Substitutions in a minibinder against a Clostridiaceae HEAT repeat protein

The target is a HEAT repeat-containing protein from Clostridiaceae.

Target sequence: MGTSKKIWDNIERVDDCIITYMLYKEGKPIEIISKIRNISKERVEKDIIDAKIKLRTIKVNHHKKSLLDNILELSKDERFKFINEESQEKLEELTKEIKMKYRDIKNQEDKATLIWLIGELRDTSLLSLLSKDALNNNGNIRRMVCSALGKIGSQKALPILHRALRDNKPQVRQYAAKALKDIGNKSSLHILNEIIDRSNEKDYVKRACLKSIESINMRLI

Starting binder sequence: MIYISEDEEFESLDSIIDWLYEEADEEEGVSDDHVDSAINFLNMASERGATPDELKELLRRLLEHF

In silico complex, binder last:
């Protein structure tokens, strides 16, 4: 009854068109997605269409799609290309639209992409938008906030990151520690050293702390 | 290569994530980006009702295409 083959037979309980679509947005070829999801290539193509309808409500876009809307539909590689190659004027337009719309985005997949985008833009003016999601009920969102704060690289994030070092999810603590690598200070060192002395902390969290302690110490010389 | 043995049993999403981070830290050539992507997919599937056995199988297939 519990064979691995049957696990995928229950996929209708899980809204798998979204998972299929996100694999597609990661840049995986249709053939590879078919193997990962264990569904036909035709079903993969149908899932992508269905996910676009479910997530974007294409009917809501009777008017022209905004720059942010277009970017949220791009694959990861295309988003990297936009950020690295597009004009400063377009990046400023994107930043302005993010500031205007961030708090209204409720879809968790779009929120995750948006948090990632904020980190890649490395714009300190976007940092305060992440403050509320640093306390999001979803631990994966909190982890992604820590990652984005590390990419932004501003010491203004230190209070958020220091709190995240005490998060109830080990992956959030790990990413908070990683984020402190480039921006941590003496207060960060104190907390990080406390963590590595705990007998009950996950080894991968302690390793992230140790790497950041080393980096911070080298900067304080 | 990160590999999940068929005997490996996971009780929760959290235990799968712990396992993945431990394995990724020990494995040469595994990028943070691939691990981040896998974690995101595991979370999405879990939020949609995937069982630990289903999450294990999803992760096995993701790892094959890192």
């Amino acid at each position: 009854m519990g064979t691995s083959k049957k696990i995928w037979d229950n996929i209708e309980r899980v809204d798998d068109c979204i998972i299929t679509y996100m694999l597609y947005k990661e840049g995986k070829p249709i053939e590879i997605i078919s193997k990962i999801r264990n569904i036909s290539k035709e079903r993969v193509e149908k899932d992508i269409i269905d996910a676009k309808i479910k997530l974007r409500t294409i009917k809501v876009n009777h008017h022209k799609k905004s720059l942010l809307d277009n970017i949220l539909e791009l694959s990861k590689d295309e988003r990297f290309k936009f950020i690295n190659e597009e004009s400063q004027e377009k990046l400023e337009e994107l930043t302005k639209e993010i500031k205007m719309k961030y708090r209204d985005i409720k879809n968790q997949e779009d929120k995750a992409t948006l948090i990632w985008l904020i980190g890649e833009l490395r714009d300190t003016s976007l940092l305060s938008l992440l403050s509320k999601d640093a306390l999001n009920n979803n631990g994966n969102i909190r982890r992604m906030v820590c990652s984005a704060l590390g990419k932004i690289g501003s010491q203004k994030a230190l209070p958020i990151l220091h709190r995240a070092l005490r998060d109830n999810k080990p992956q959030v603590r790990q990413y908070a520690a990683k984020a402190l690598k480039d921006i941590g200070n003496k207060s960060s060192l104190h907390i990080l050293n406390e963590i590595i002395d705990r007998s009950n902390e996950k080894d991968y969290v302690k390793r992230a702390c140790l790497k950041s302690i080393e980096s911070i110490n080298m900067r304080l010389i | 290569m990160i590999y999940i043995s068929e005997d490996e049993e996971f009780e929760s999403l959290d235990s799968i994530i712990d396992w993945l981070y431990e394995e990724a830290d020990e494995e040469e050539g595994v990028s943070d980006d691939h691990v981040d992507s896998a974690i995101n997919f595991l979370n999405m599937a879990s939020e949609r009702g995937a069982t630990p056995d289903e999450l294990k199988e999803l992760l096995r297939r993701l790892l094959e295409h890192f």

All structures and binding effects described here are computed predictions, not measurements.

1. What does D36→Y do in the binder's helix 2, where the aspartate forms a salt bridge with target R143 and a hydrogen bond with target Y175? Result: Predicted binding is much weaker, so the starting design remains the baseline. No reliable bound structure emerges. Tyrosine probably costs the charge pairing and may be too bulky here.

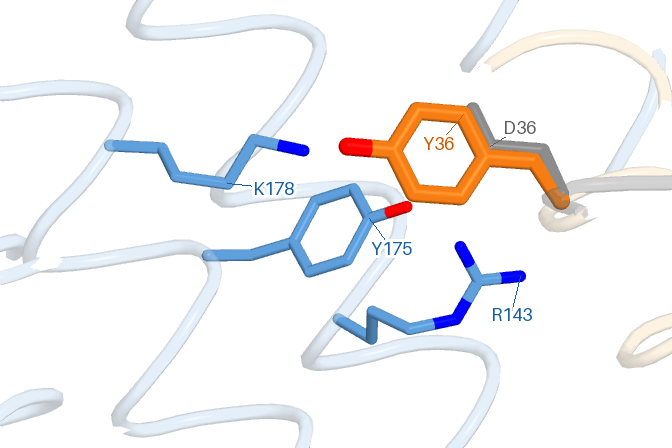
D36→Y overlaid on the baseline pose, with the old side chain gray, the new one orange and target R143, Y175 and K178 blue. Only one of the repeated predictions is pictured each time, with dashes for its possible hydrogen bonds; the discussion ignores those that don't recur across predictions.

2. What happens with R48→E and D53→E? Binder R48, in helix 2, pairs with target E109 and rests against V14, D15, I18 and I19, while binder D53 makes no lasting contact. Result: The pair is predicted to be very harmful. The binder has no dependable placement. Repulsion between the new E48 and target E109 is plausible, though neither substitution is isolated.

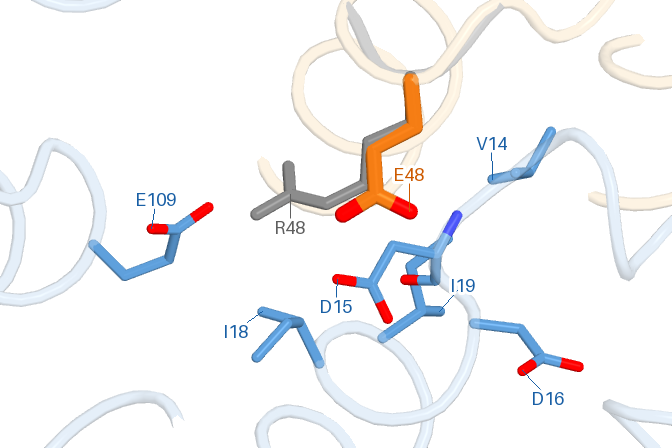
R48→E overlaid on the baseline pose, near target V14, I18, I19 and E109.

3. How do D18→K and R48→K fare together? Binder D18, in helix 1, forms a salt bridge with target K202 and a hydrogen bond with Y204, and binder R48 pairs with target E109. Result: This variant is expected to be a much weaker binder. Its contacts are uncertain. Position 48 keeps its charge, so the reversal beside target K202 is the likelier cause.

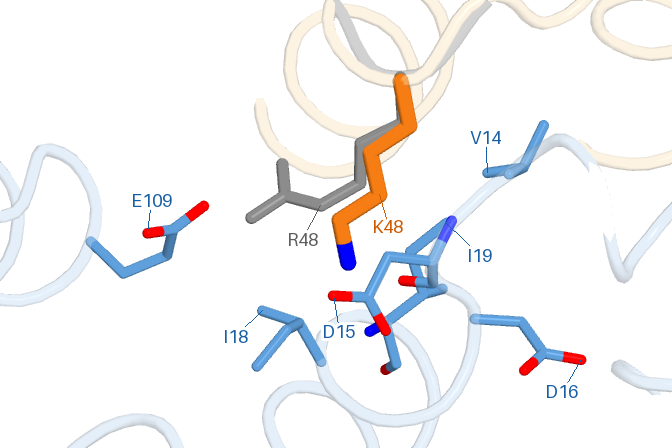
R48→K overlaid on the baseline pose, with target V14, D15, I18 and E109.

4. What follows from I17→N and E47→G, when the binder's isoleucine touches target Q171 and its glutamate hydrogen-bonds to target N138? Result: Predicted binding is far weaker. No convincing complex forms. Lost nonpolar packing, a lost hydrogen bond or glycine's tendency to loosen a helix could each contribute.

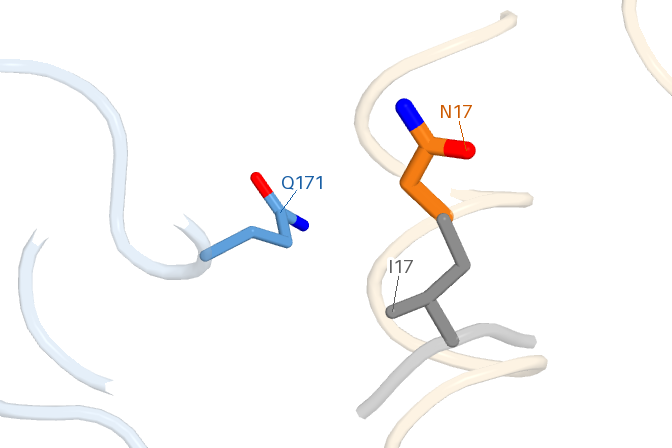
I17→N beside target Q171.

5. What is the effect of D32→E, which lengthens a helix 2 side chain that pairs with target K178? Result: The substitution is predicted to be helpful and joins the baseline. The salt bridge persists, perhaps with better geometry from the longer reach. Elsewhere, binder E57 gains contact with target I11, while binder F41 and L62 lose touch with target E26 and I36, respectively.

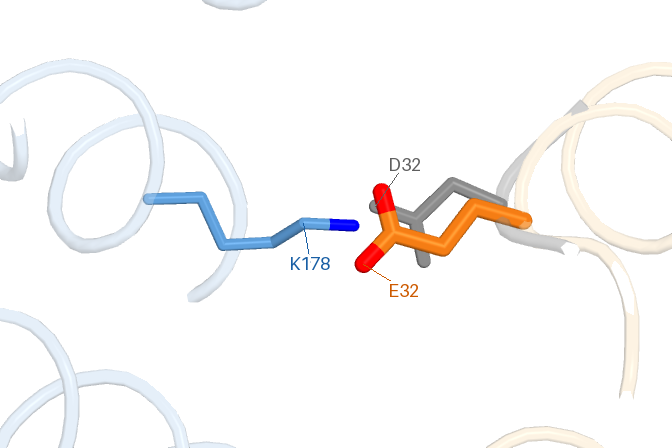
D32→E beside target K178.

6. What about N40→D with G49→L? Binder N40, in helix 2, hydrogen-bonds to target N140 and R143 and lies against E26, while the binder's loop residue G49 grazes target W8. Result: The combination is predicted to be very harmful. The bound arrangement is unresolved. Aspartate may repel target E26, or the loop may need glycine's flexibility.

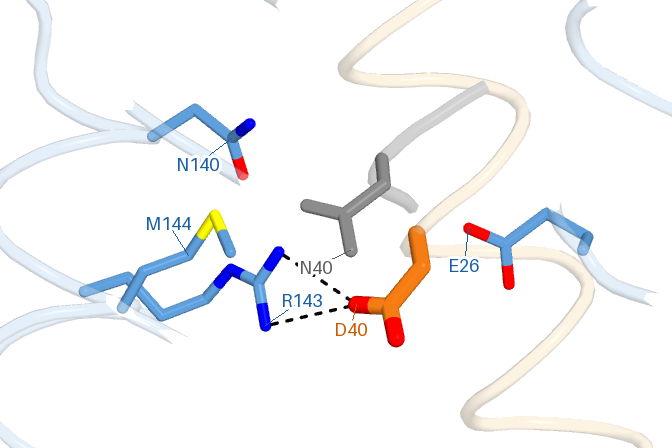
N40→D among target E26, N140, R143 and M144.

7. How does the binder respond to E22→Q and A50→I? Its E22, in helix 1, pairs with target R207 and hydrogen-bonds to the Y204 backbone, close to the like charge of D203. Its loop residue A50 touches target W8. Result: Predicted binding is weaker. Q22 only brushes target D203 and Y204, and I50 meets target I19. Losing the salt bridge and hydrogen bond may outweigh any relief from repulsion, although the loop substitution could also matter.

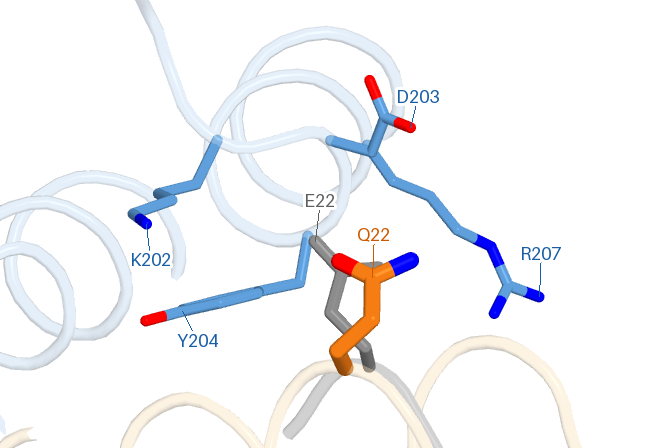
E22→Q near target K202, D203, Y204 and R207.

8. Does H65→F matter in helix 3, where the histidine lies against target I32, K35 and I36? Result: It is predicted to be harmless but brings no clear gain and is not kept. Phenylalanine touches the same residues, suggesting that either ring can cover this largely nonpolar patch.

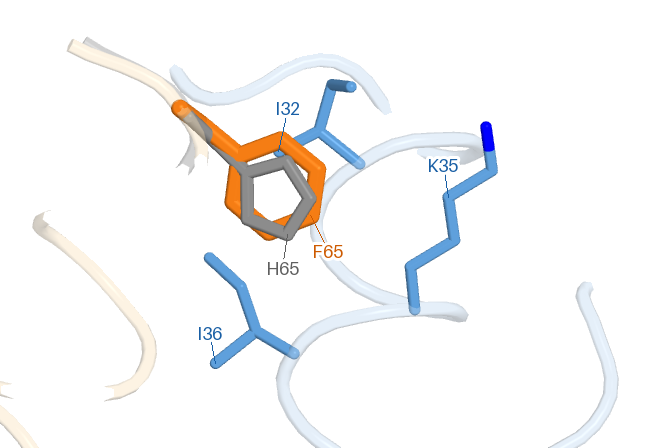
H65→F against target I32, K35 and I36.

9. What does D18→L do on its own, replacing the binder's partner for target K202 and Y204? Result: The variant is expected to be a far weaker binder. It cannot be placed reliably. Leucine can make neither the salt bridge nor the hydrogen bond, and together with variant 3 this suggests a need for the carboxylate.

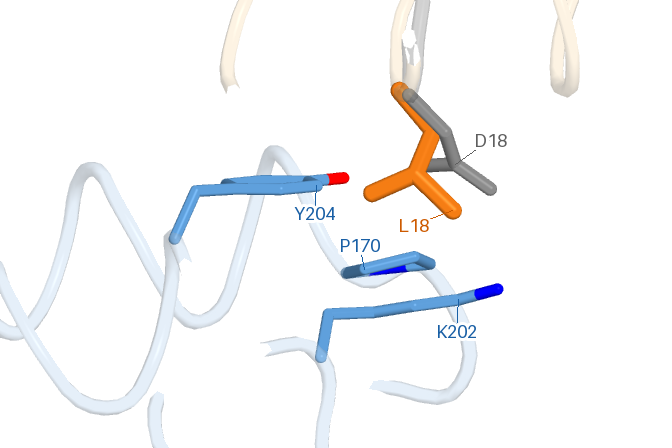
D18→L overlaid on the baseline pose, near target P170, K202 and Y204.

10. What comes of N40→Q and N43→A in helix 2? Both asparagines hydrogen-bond to target N140, and binder N40 also bonds to target R143. Result: Predicted binding is much weaker. Q40 only skims target A112 and N140, and A43 has no stable contact. Binder E47 also loses its bond to target N138. New contacts elsewhere apparently cannot replace this polar network, though each substitution's share is unknown.

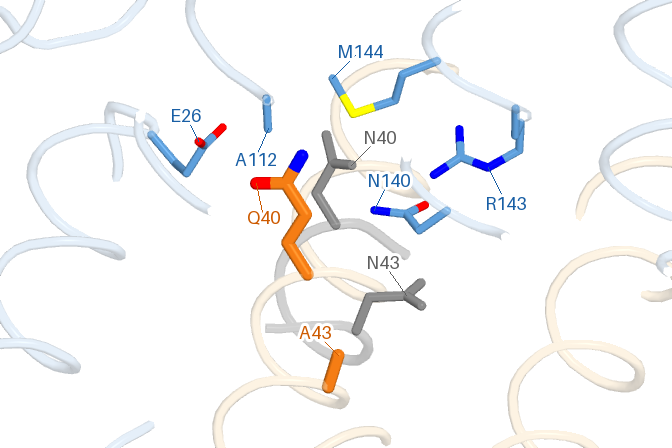
N40→Q and N43→A with target E26, A112, N140, R143 and M144.

11. How does R48→K fare alone? In the current baseline, the arginine pairs with target E109 and leans on I18 and M22. Result: Predicted binding is about the same, and arginine stays. Lysine keeps the salt bridge and touches target V14 and I18, so either long, positive side chain seems to serve. This points further to D18→K as the problem in variant 3.

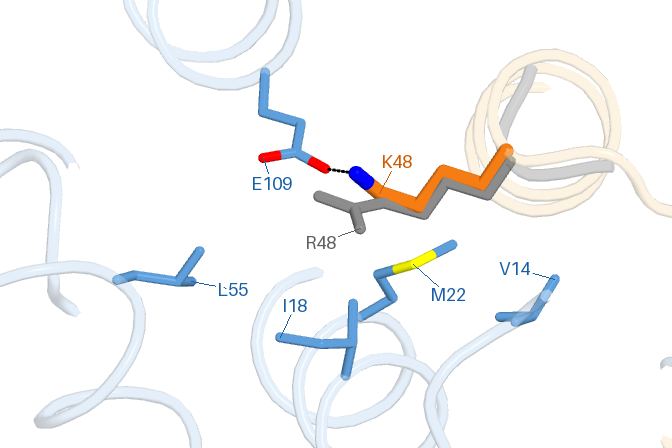
R48→K among target V14, I18, M22, L55 and E109.

12. What happens with Y21→E and H65→E? Binder Y21, in helix 1, sits against target Q171, Q174, Y175 and Y204, and binder H65 against target I32, K35 and I36. Result: The pair is predicted to be harmful. E21 hydrogen-bonds to target Q174 and still touches Y204, while E65 retains target I32 and I36. Trading rings for charged groups probably reduces packing, but the two effects cannot be separated.

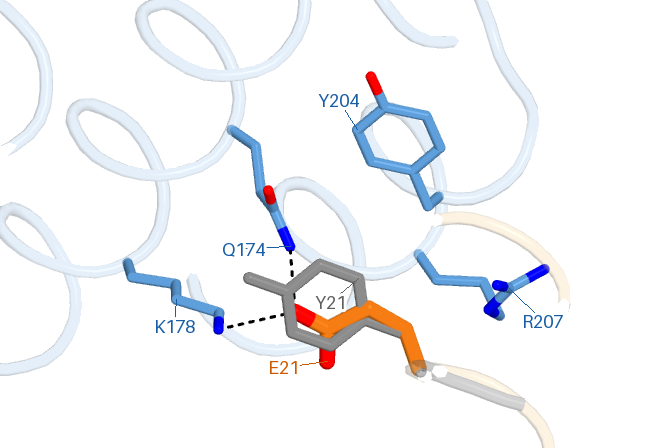
Y21→E near target Q174, K178, Y204 and R207, with the old binder overlaid on the new pose.

13. What does E57→L change in helix 3, where the glutamate touches target I11? Result: Predicted binding is essentially unchanged, and the baseline stands. Leucine contacts target W8 instead, and binder L62 regains target I36. One modest contact may simply replace another.

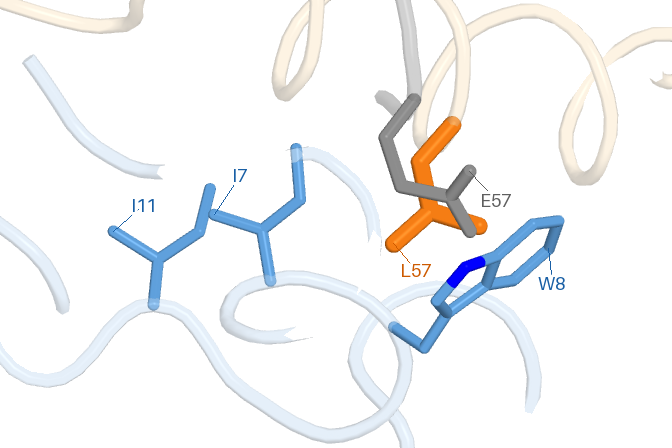
E57→L beside target I7, W8 and I11.

14. What is the effect of R48→F, which puts a ring where arginine meets target I18, M22 and E109? Result: The substitution is predicted to be very harmful. No trustworthy complex emerges. Despite the nonpolar neighbours, a rigid, uncharged ring apparently cannot replace a flexible chain that pairs with target E109.

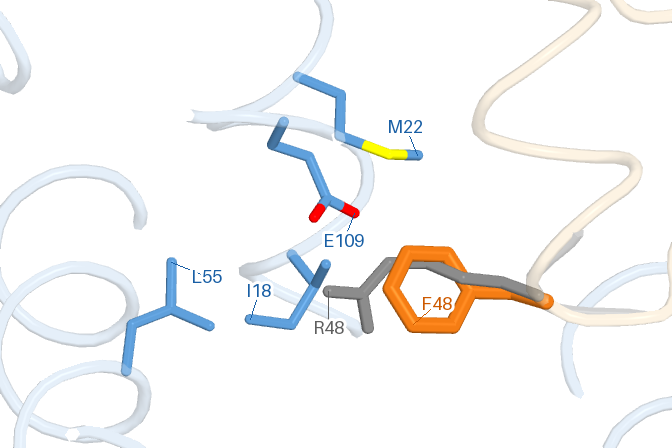
R48→F overlaid on the baseline pose, with target I18, M22, L55 and E109.

15. How do Y21→L and D33→Y fare together? Binder Y21 touches target Q171, Q174, Y175 and Y204, and binder D33, in helix 2, forms a salt bridge with target K76. Result: This variant is expected to be a stronger binder, and both substitutions enter the baseline. L21 retains target Q171 and Y204, while Y33 lies against target K76 and F80 and hydrogen-bonds to D77. Binder D25 also gains a salt bridge with target K211. The new tyrosine's broader contact may repay the lost charge pair, but neither substitution can be credited alone.

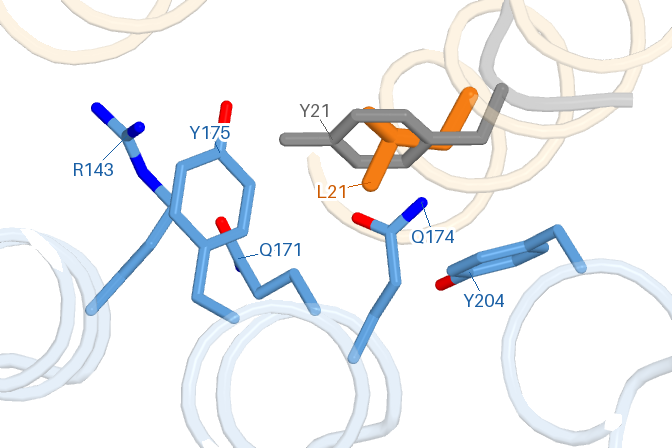
Y21→L among target R143, Q171, Q174, Y175 and Y204.

16. What does R48→Y do, offering a ring with a hydroxyl where arginine contacts target I18, M22 and E109? Result: Predicted binding is far weaker, and arginine is retained. The binder's position is uncertain. As with phenylalanine, the likely cause is the missing positive charge or the ring's shape.

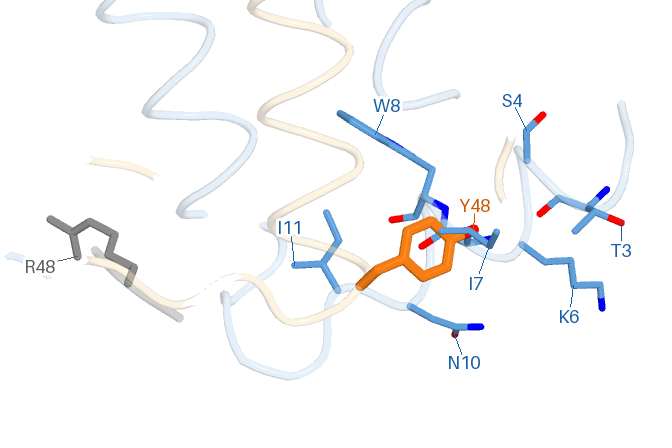
R48→Y overlaid on the baseline pose, with target S4, I7, W8, N10 and I11.

The best design overall is variant 15, which carries Y21→L, D32→E and D33→Y. Its predicted binding is far stronger than that of the starting design, and its interface is modelled with confidence.

Final binder sequence: MIYISEDEEFESLDSIIDWLLEEADEEEGVSEYHVDSAINFLNMASERGATPDELKELLRRLLEHF

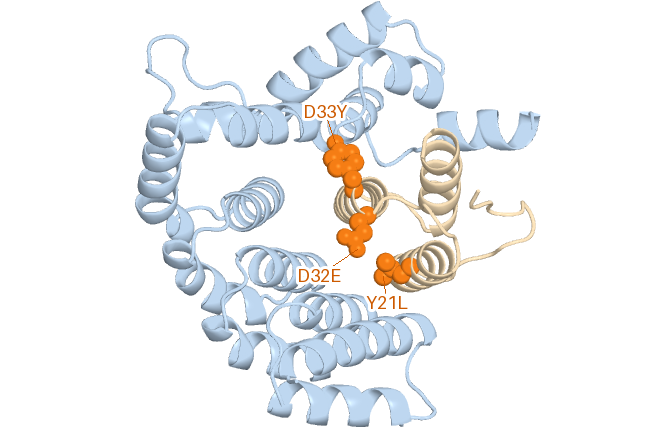
The final complex, with the target pale blue, the binder pale orange and the side chains from Y21→L, D32→E and D33→Y as orange spheres.

What does this target want from a binder? The predictions favor acidic side chains along helices 1 and 2 that face the target's lysines and arginines. Binder D18, E22, E32 and D36 pair with target K202, R207, K178 and R143, respectively. Single substitutions support aspartate at 18 and 36, and glutamate over aspartate at 32. Position 48 favors the opposite charge, with arginine or lysine lying along target I18 and reaching E109.

Evidence from paired substitutions is less direct. It favors keeping binder N40 and N43 for their hydrogen bonds around target N140, retaining binder I17 and E47, and combining leucine at 21 with tyrosine at 33. Helix 3 appears more tolerant, accepting leucine at 57 or phenylalanine at 65 without clear gain.

The predictions argue against removing or reversing the charges at 18, 36 and 48, and against aromatic rings at 36 or 48. Not every salt bridge is indispensable, however: the best design gives up the one at 33, where tyrosine finds both packing and a hydrogen bond.